The target is a recombinase from Flavobacterium.

Target sequence: MISCNQKEIIIEILGKQYSPKIIPHLSNKGIYNSDGHIYSTSSIQKIVSGKQPNDIVEMEIAKLVAKVKKQKQKAQETKNKLLK

Starting antibody Fv, with heavy (HC) and light (LC) chains each numbered sequentially: VH: QVQLVQSGAEVKKPGSSVKVSCKASGGSISDFEVSWVRQAPGQGLEWMGWIFQKYGLTNYAQKFQGRVIITADESSNTAYMELNSLKSEDTAVYYCAKPDGGDYDSDSSPYKTALEIWGQGTMVTVSS VL: DIVLTQTPLSLPVSLGDQASISCRSSQSPPNSRRSKYRHWYLQKPGQSPKLLIYKLSNRASGVPDRFSGSGSGTDFTLKISRVEAEDLGVYFCSQELPGYRQTFGAGTKLELK

Predicted complex (target, then binder):
């Protein structure tokens, strides 16, 4: 389950509107809920808030956060080279 | 309630392309998936694909992969279906449709998933 | 891929008759939650399809209670207890697949004898 500290990291990296970024990430990988549907914003919020366990979705959120974090770091390095 | 209004009938030659529009009113086109379904004269219904613009997602039936492009424009509240490399067997009525929009983001109002709202259809005729 | 087989393809009736239309999926649903995403549409001549029954047995808004749906396993059925003139047209079964993908049966034409 996602901890309070992990939620803070998710919000820092993905923003307060994290569900609209997580949902297409899951759908593009063919990861759907048990009905075969796109995850709702409410379901993502429950998982991110640690109220609903979901090992697959939690792992995918971690992958997305790591991806976005790496992209932000690479962008900052490019800016630093330009100003140097 | 959402309404879907489609562009008018078109006559096309084989090898050309067609782009059918589907304008939403009473709701934002980006807030639901828009499906495209076609029906050849005297035949059944054939699902082509959908777009969910809010998430930048598309899904195409395998038969149409590589020939169909489904897009949406939030500023005009309009979805589009473009079918390329037209053949005579592409002669059909093309419908846009959306599922019943029960509260998609709420656990208390289950999503129906069936296509409840349909456009009026657009006849596309492909002939030489 | 899943194929839906509708029977019959043509169903001649008199007004007031009962009517029954069957739909069979080529594969069992992958789990019990997926078995309910089966729907029925009616298309009257010159009109767009209209949702009639969703999730196996639920009537869409404005659909009279003479229409009922049921099913289990690979089979699902639409019944009309007393056919009226407004019920004439082509009935399509459908099944939703994961990712909101749709498939349709070939249709059943309900027509007067």
């Amino acid at each position: 389950m996602i901890s309070c500290n992990q939620k803070e990291i998710i919000i820092e990296i993905l923003g307060k509107q994290y569900s609209p970024k997580i949902i297409p990430h899951l759908s593009n990988k063919g990861i759907y809920n048990s009905d075969g549907h796109i995850y709702s914003t409410s379901s993502i919020q429950k998982i991110v808030s640690g109220k609903q366990p979901n090992d697959i979705v939690e792992m995918e959120i971690a992958k997305l956060v790591a991806k976005v974090k790496k992209q932000k770091q690479k962008a900052q390095e490019t800016k630093n080279k330009l100003l140097k | 309630q959402v309404q879907l209004v489609q562009s008018g009938a078109e006559v096309k030659k084989p090898g050309s392309s067609v782009k059918v529009s589907c304008k939403a009113s009473g709701g934002s086109i980006s807030d639901f998936e828009v499906s495209w379904v076609r029906q050849a004269p005297g035949q059944g219904l054939e699902w082509m694909g959908w777009i969910f613009q809010k998430y930048g997602l598309t899904n195409y039936a395998q038969k149409f992969q590589g020939r169909v492009i489904i897009t949406a424009d939030e500023s005009s509240n309009t979805a589009y279906m473009e079918l390329n490399s037209l053949k005579s067997e592409d002669t059909a009525v093309y419908y846009c449709a959306k599922p019943d929009g029960g509260d998609y983001d709420s656990d208390s109002s289950p999503y129906k998933t069936a296509l409840e709202i349909w456009g009026q259809g657009t006849m596309v005729t492909v002939s030489s | 891929d899943i194929v839906l087989t509708q029977t019959p393809l043509s169903l001649p009736v008199s007004l007031g008759d009962q009517a029954s239309i069957s739909c069979r999926s080529s594969q069992s649903p992958p789990n019990s939650r997926r078995s309910k995403y089966r729907h029925w549409y009616l298309q009257k001549p010159g009109q767009s399809p209209k949702l009639l029954i969703y999730k196996l047995s639920n009537r869409a808004s404005g659909v009279p209670d003479r229409f009922s749906g049921s099913g289990s396993g690979t089979d699902f059925t639409l019944k009309i207890s007393r056919v009226e003139a407004e019920d004439l047209g082509v009935y399509f079964c459908s099944q939703e697949l994961p990712g909101y993908r749709q498939t349709f049966g070939a249709g059943t034409k309900l027509e007067l004898k």

Every structure and outcome here comes from computed predictions of the interface, not from measurement.

## Trial 1: HC 55

HC Tyr55, in CDR-H2, rests against the target's helical Pro20, Ile23 and Pro24. What verdict would you give Tyr55Asp for binding the target?

Prediction: Strongly unfavourable; binding goes far down. The variant cannot be placed reliably on the target. A short, charged side chain is probably a poor replacement for a ring covering a hydrophobic patch.

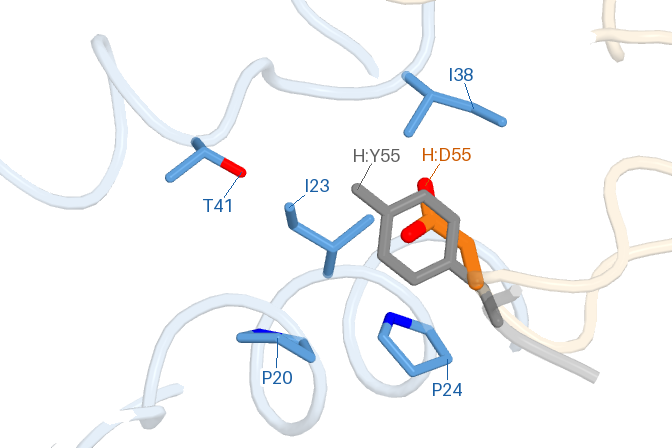
HC Tyr55Asp overlaid on the earlier pose near target Pro20, Ile23 and Pro24, with the old side chain gray, the new one orange and target residues blue. Each close-up shows one of several predicted models, with close polar atoms joined by dashes; the discussion ignores those that don't recur across predictions.

## Trial 2: LC 100

LC Tyr100, in CDR-L3, lies against the target's loop residues His37 and Ile38. Should Tyr100Asn be considered a downgrade from the incumbent, the best design so far?

Prediction: No, a large upgrade, and it becomes the incumbent. Asn100 keeps both neighbours and adds a hydrogen bond to the Ile38 backbone. HC Lys112 now meets target His37 and LC Pro98 meets target Tyr32, while LC Arg34 loses its bond to the target's Asp35 backbone. The compact amide probably lets the loops fit together more closely.

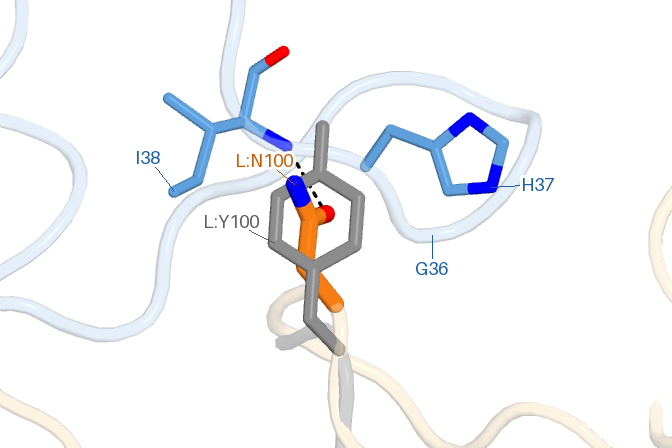
LC Tyr100Asn beside target Gly36, His37 and Ile38.

## Trial 3: HC 57

HC Leu57, in CDR-H2, leans on the target helix at Pro24 and Ser27. How would Leu57Ala change the binder's engagement with the target?

Prediction: It weakens engagement, so leucine stays. Alanine makes no lasting contact, and its methyl group is presumably too short to reach the helix.

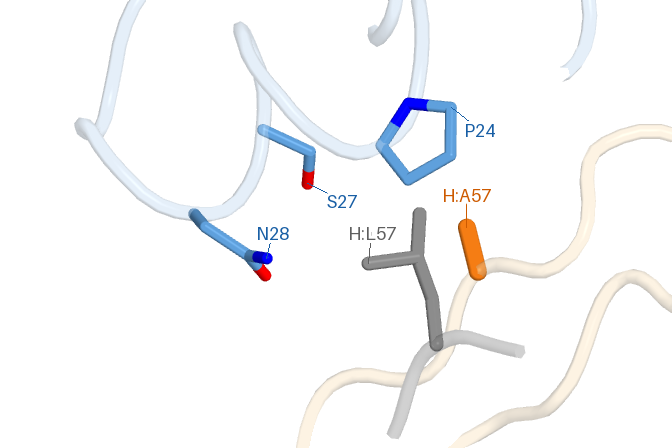
HC Leu57Ala with target Pro24, Ser27 and Asn28.

## Trial 4: HC 106, LC 33 and LC 100

HC Ser106 grazes target Ser40 and Ser42. LC Arg33, in CDR-L1, hydrogen-bonds to target Ser34 and forms a salt bridge with Asp35, while LC Asn100 holds the Ile38 backbone. Quick check on HC Ser106Gly with LC Arg33Tyr and Asn100Ser: gain, loss, or wash?

Prediction: A heavy loss, with no dependable bound arrangement. Tyrosine cannot form the salt bridge, and serine may fall short of the backbone, but the substitutions cannot be judged separately.

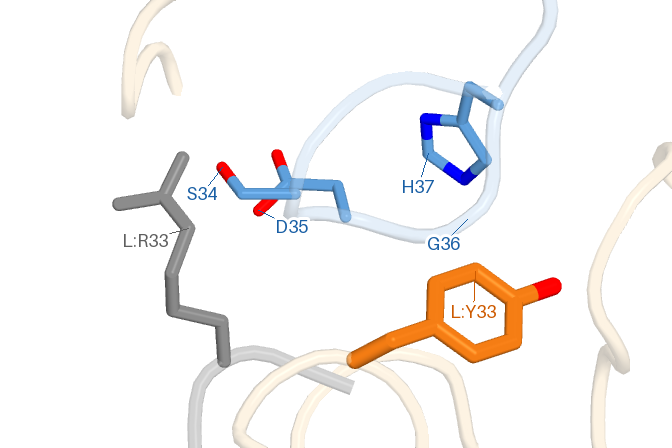
LC Arg33Tyr overlaid on the earlier pose near target Ser34 and Asp35.

## Trial 5: HC 106

HC Ser106, in CDR-H3, only brushes target Ser40 and Ser42. What is your verdict on Ser106Lys alone?

Prediction: Neutral; binding is flat, and the incumbent stands. Lysine just reaches Ser42, and HC Lys112 leaves target His37. This position probably sits at the rim, where a long side chain can point into solvent.

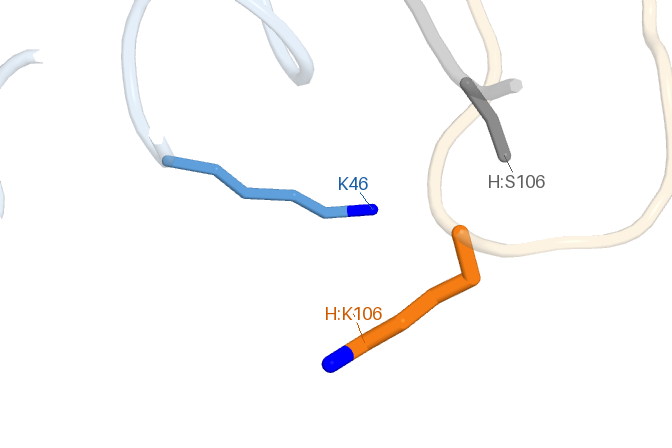
HC Ser106Lys near target Lys46, with the old binder laid onto the new pose.

## Trial 6: LC 37

LC Tyr37, in CDR-L1, hydrogen-bonds to target Asp35 and lies against both Asp35 and His37. Is Tyr37Lys a downgrade from the incumbent?

Prediction: Yes, a downgrade, and it is dropped. Lysine forms a salt bridge with Asp35 but gives up His37. HC Thr113 replaces HC Lys112 against His37, and LC Arg33 sits less snugly on target Ser34. The new charge pair apparently cannot make up for a ring that serves both target residues.

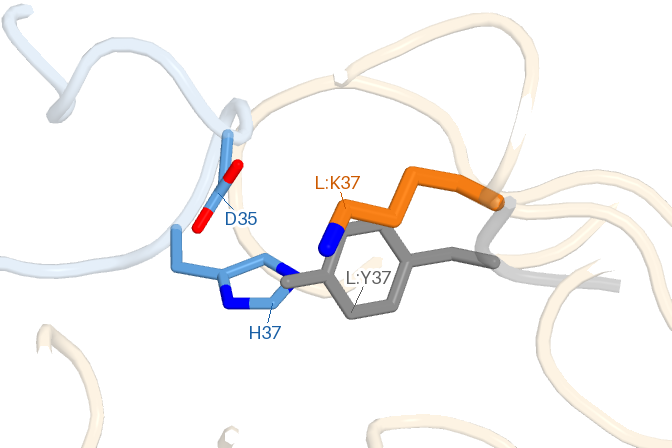
LC Tyr37Lys with target Asp35 and His37.

## Trial 7: HC 31, 33 and 110

HC Glu33, in CDR-H1, skims target Ile38. HC Asp31 in the same loop and HC Pro110 in CDR-H3 have no persistent target contact. How would Asp31Asn, Glu33Ile and Pro110Glu together change engagement?

Prediction: They strengthen engagement, and all are carried forward. Ile33 still only skims Ile38, and the others stay clear of the target. HC Thr113 takes over from HC Lys112 at target His37. Removing a charge beside hydrophobic Ile38 might help, but the contacts explain little, and no one substitution can claim the credit.

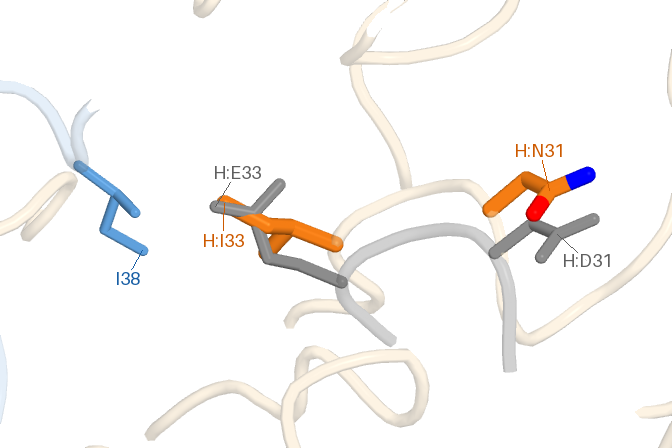
HC Glu33Ile and Asp31Asn with target Ile38.

## Trial 8: LC 100

LC Asn100 nestles against target His37 and Ile38 and hydrogen-bonds to the backbone at Gly36 and Ile38. Is Asn100Arg a gain, a loss, or a wash?

Prediction: A large loss, so asparagine stays. Arginine retains only the His37 contact. HC Tyr55 also loses a hydrogen bond to target Thr41, and HC Thr113 leaves His37. Like the original tyrosine, arginine is probably too long for a site that suits a short amide.

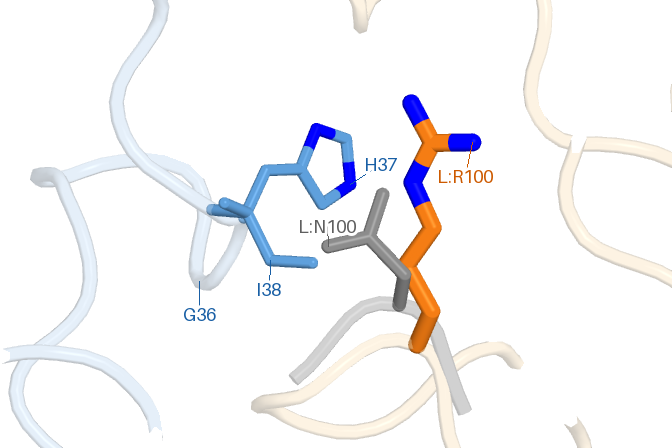
LC Asn100Arg beside target Gly36, His37 and Ile38.

## Trial 9: HC 50, HC 104 and LC 99

HC Trp50, in CDR-H2, presses on target Ile38. HC Tyr104, in CDR-H3, contacts Ile38 and Ser40 and hydrogen-bonds to the Ile38 backbone. LC Gly99, in CDR-L3, pairs backbone to backbone with target Gly36. What verdict would you give HC Trp50Tyr and Tyr104Asn with LC Gly99Glu?

Prediction: Very unfavourable; binding drops sharply, and the set is discarded. Tyr50 scarcely reaches Ile38, Asn104 loses touch, and Glu99 keeps the backbone bond while meeting target Tyr32. The binder shifts, bringing HC Asp103 to target Thr41 and HC Tyr111 to target Ser40. Thinner cover over Ile38 or crowding at LC 99 could be responsible.

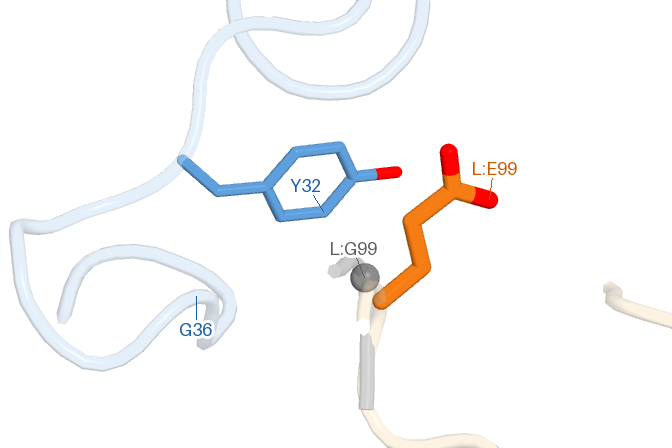
LC Gly99Glu with target Tyr32 and Gly36.

## Trial 10: HC 107

HC Asp107, in CDR-H3, hydrogen-bonds to target Ser42. Would you call Asp107Glu a downgrade?

Prediction: No, essentially a lateral move, and aspartate stays. Glutamate bonds to target Ser40 and Ser43 instead, while LC Arg33 eases away from target Ser34. This serine-rich stretch seems to offer partners for an acid of either length.

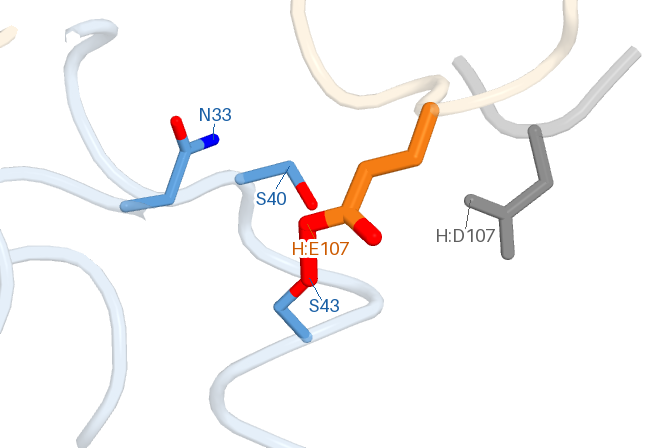
HC Asp107Glu near target Asn33, Ser40 and Ser43, with the old binder laid onto the new pose.

## Trial 11: HC 33

HC Ile33 has only glancing contact with target Ile38. How would Ile33Leu change engagement?

Prediction: It leaves engagement about the same, and isoleucine is kept. Leucine makes no consistent contact, which suggests that the light touch on Ile38 contributes little.

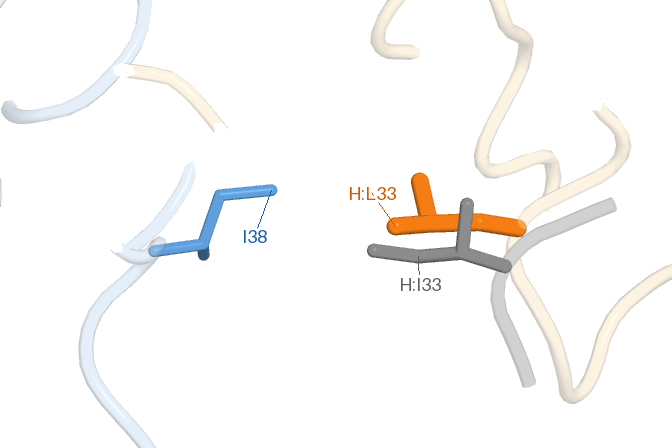
HC Ile33Leu with target Ile38.

## Trial 12: HC 52, LC 37 and LC 98

HC Phe52, in CDR-H2, grazes target Ile38. LC Tyr37 spans target Asp35 and His37, and LC Pro98, in CDR-L3, rests on target Tyr32. Gain, loss, or wash for HC Phe52Ile with LC Tyr37Glu and Pro98Thr?

Prediction: A large loss, leaving the incumbent in place. Ile52 and Thr98 keep their predecessors' contacts, but Glu37 loses Asp35 and hardly meets His37. Repulsion between the acids is a plausible cause, though this trial does not isolate it.

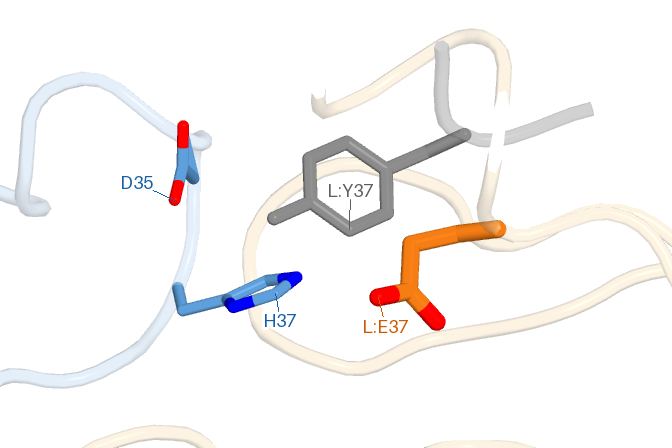
LC Tyr37Glu with target Asp35 and His37.

## Trial 13: LC 99

LC Gly99 meets the target through its backbone hydrogen bond with Gly36. What is your verdict on Gly99Ser?

Prediction: Strongly unfavourable; binding falls steeply, so glycine stays. Serine preserves that bond and even hydrogen-bonds to target Tyr32, but neighbouring LC Asn100 no longer sits snugly against target Ile38. The loop may need glycine's small size or backbone freedom, which would also fit the earlier variant containing Glu99.

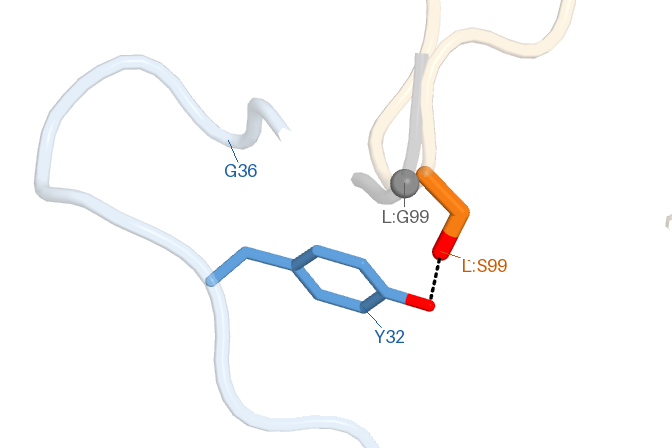
LC Gly99Ser with target Tyr32 and Gly36.

## Trial 14: HC 33, LC 33 and LC 96

HC Ile33 brushes target Ile38, LC Arg33 bonds to target Ser34 and salt-bridges Asp35, and LC Glu96, in CDR-L3, hydrogen-bonds to target His37. Is HC Ile33Trp with LC Arg33Lys and Glu96His a downgrade?

Prediction: Yes, a severe downgrade, and none is kept. Trp33 makes fuller contact with Ile38, and LC Arg34 gains a bond to the Ser34 backbone. However, Lys33 keeps its Ser34 bond without the salt bridge, and His96 touches His37 without hydrogen-bonding. The lost polar pairings may outweigh the gains, although the bulky tryptophan could also be at fault.

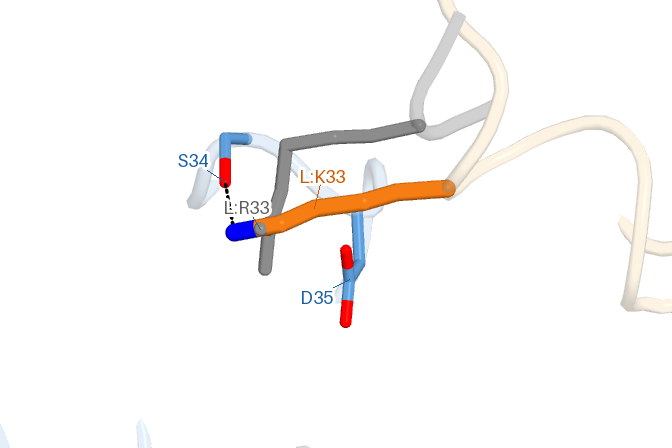
LC Arg33Lys with target Ser34 and Asp35.

## Trial 15: HC 104

HC Tyr104 lies across target Ile38 and Ser40 and bonds to the Ile38 backbone. How would Tyr104Gly change engagement?

Prediction: It leaves engagement essentially unchanged, and the incumbent remains. Glycine forms a backbone-to-backbone bond with target Thr41, and LC Glu96 settles against target His37. These contacts may compensate for the ring, which appears dispensable despite its place in the interface.

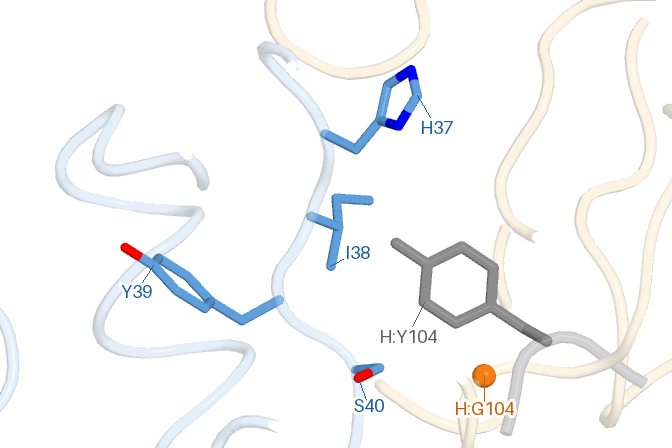
HC Tyr104Gly beside target His37, Ile38, Tyr39 and Ser40.

## Trial 16: HC 55, HC 104 and LC 100

HC Tyr55 covers target Pro20, Ile23 and Pro24 and bonds to Thr41. HC Tyr104 and LC Asn100 both hydrogen-bond to the target's Ile38 backbone. Gain, loss, or wash for HC Tyr55Ala and Tyr104Phe with LC Asn100Trp?

Prediction: A major loss, and the set is rejected. No convincing bound structure emerges. The earlier single substitutions make HC 55 and LC 100 the likelier culprits, since HC 104 tolerates even glycine.

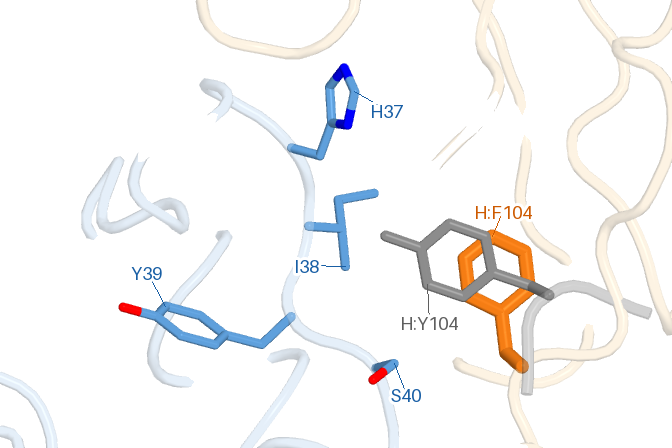
HC Tyr104Phe overlaid on the earlier pose near target His37, Ile38, Tyr39 and Ser40.

## Trial 17: HC 32

HC Phe32, in CDR-H1, makes no regular contact with the target. What verdict would you give Phe32Tyr?

Prediction: Favourable; binding goes up, and this variant becomes the incumbent. The tyrosine also stays off the target, so contacts do not explain the gain. Its hydroxyl might help steady the binder's own loops.

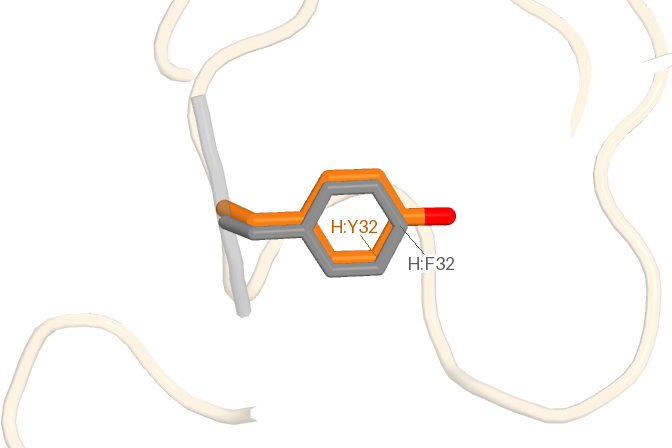
HC Phe32Tyr, with no target residue close enough to draw.

## Trial 18: HC 106

In the incumbent, HC Ser106 has no sustained target contact. Should Ser106Thr be considered a downgrade?

Prediction: No, a sideways step, and serine is retained. Threonine stays clear too, although neighbouring HC Asp107 gains a salt bridge with target Lys46. As with lysine here, the result suggests a tolerant rim position.

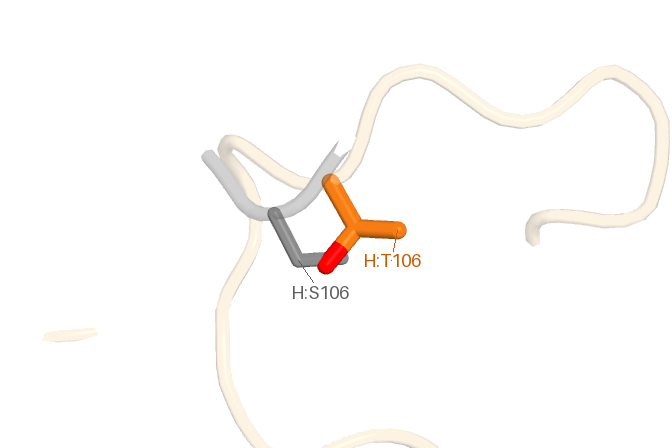
HC Ser106Thr, with no target residue near enough to show.

## What the target wants

The best design comes from trial 17 and carries HC Asp31Asn, Phe32Tyr, Glu33Ile and Pro110Glu with LC Tyr100Asn. It is predicted to bind far better than the start, through a confidently modelled interface.

Final sequence: VH: QVQLVQSGAEVKKPGSSVKVSCKASGGSISNYIVSWVRQAPGQGLEWMGWIFQKYGLTNYAQKFQGRVIITADESSNTAYMELNSLKSEDTAVYYCAKPDGGDYDSDSSEYKTALEIWGQGTMVTVSS VL: DIVLTQTPLSLPVSLGDQASISCRSSQSPPNSRRSKYRHWYLQKPGQSPKLLIYKLSNRASGVPDRFSGSGSGTDFTLKISRVEAEDLGVYFCSQELPGNRQTFGAGTKLELK

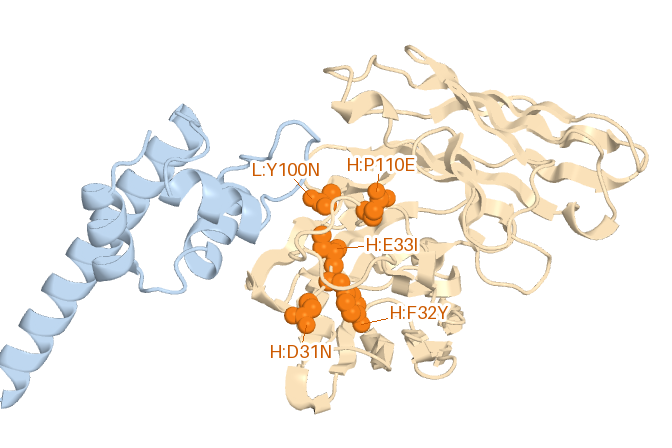
The final complex, with the target pale blue, the binder pale orange and side chains that differ from the start as orange spheres.

On the target helix running from Pro20 to Ser27, the predictions favor substantial side chains with hydrophobic surface: tyrosine at HC 55 and leucine at HC 57. Avoid a small acid at the former or trimming the latter.

Along the target loop from Ser34 to Ile38, they favor precise polar pairing. LC 100 wants a compact amide that reaches the Ile38 backbone, LC 99 wants glycine, and LC 37 wants a tyrosine spanning Asp35 and His37. Avoid long side chains at LC 100, and do not assume that an added hydrogen bond or salt bridge pays for a disturbed fit. LC Arg33 at target Asp35, LC Glu96 at His37 and HC Trp50 at Ile38 also look worth keeping, though they are changed only in combinations.

HC 104, 106 and 107 accept the single substitutions tried, with no predicted gain. Beyond the direct contacts, the predictions favor tyrosine at HC 32, and HC Asn31, Ile33 and Glu110 as a group.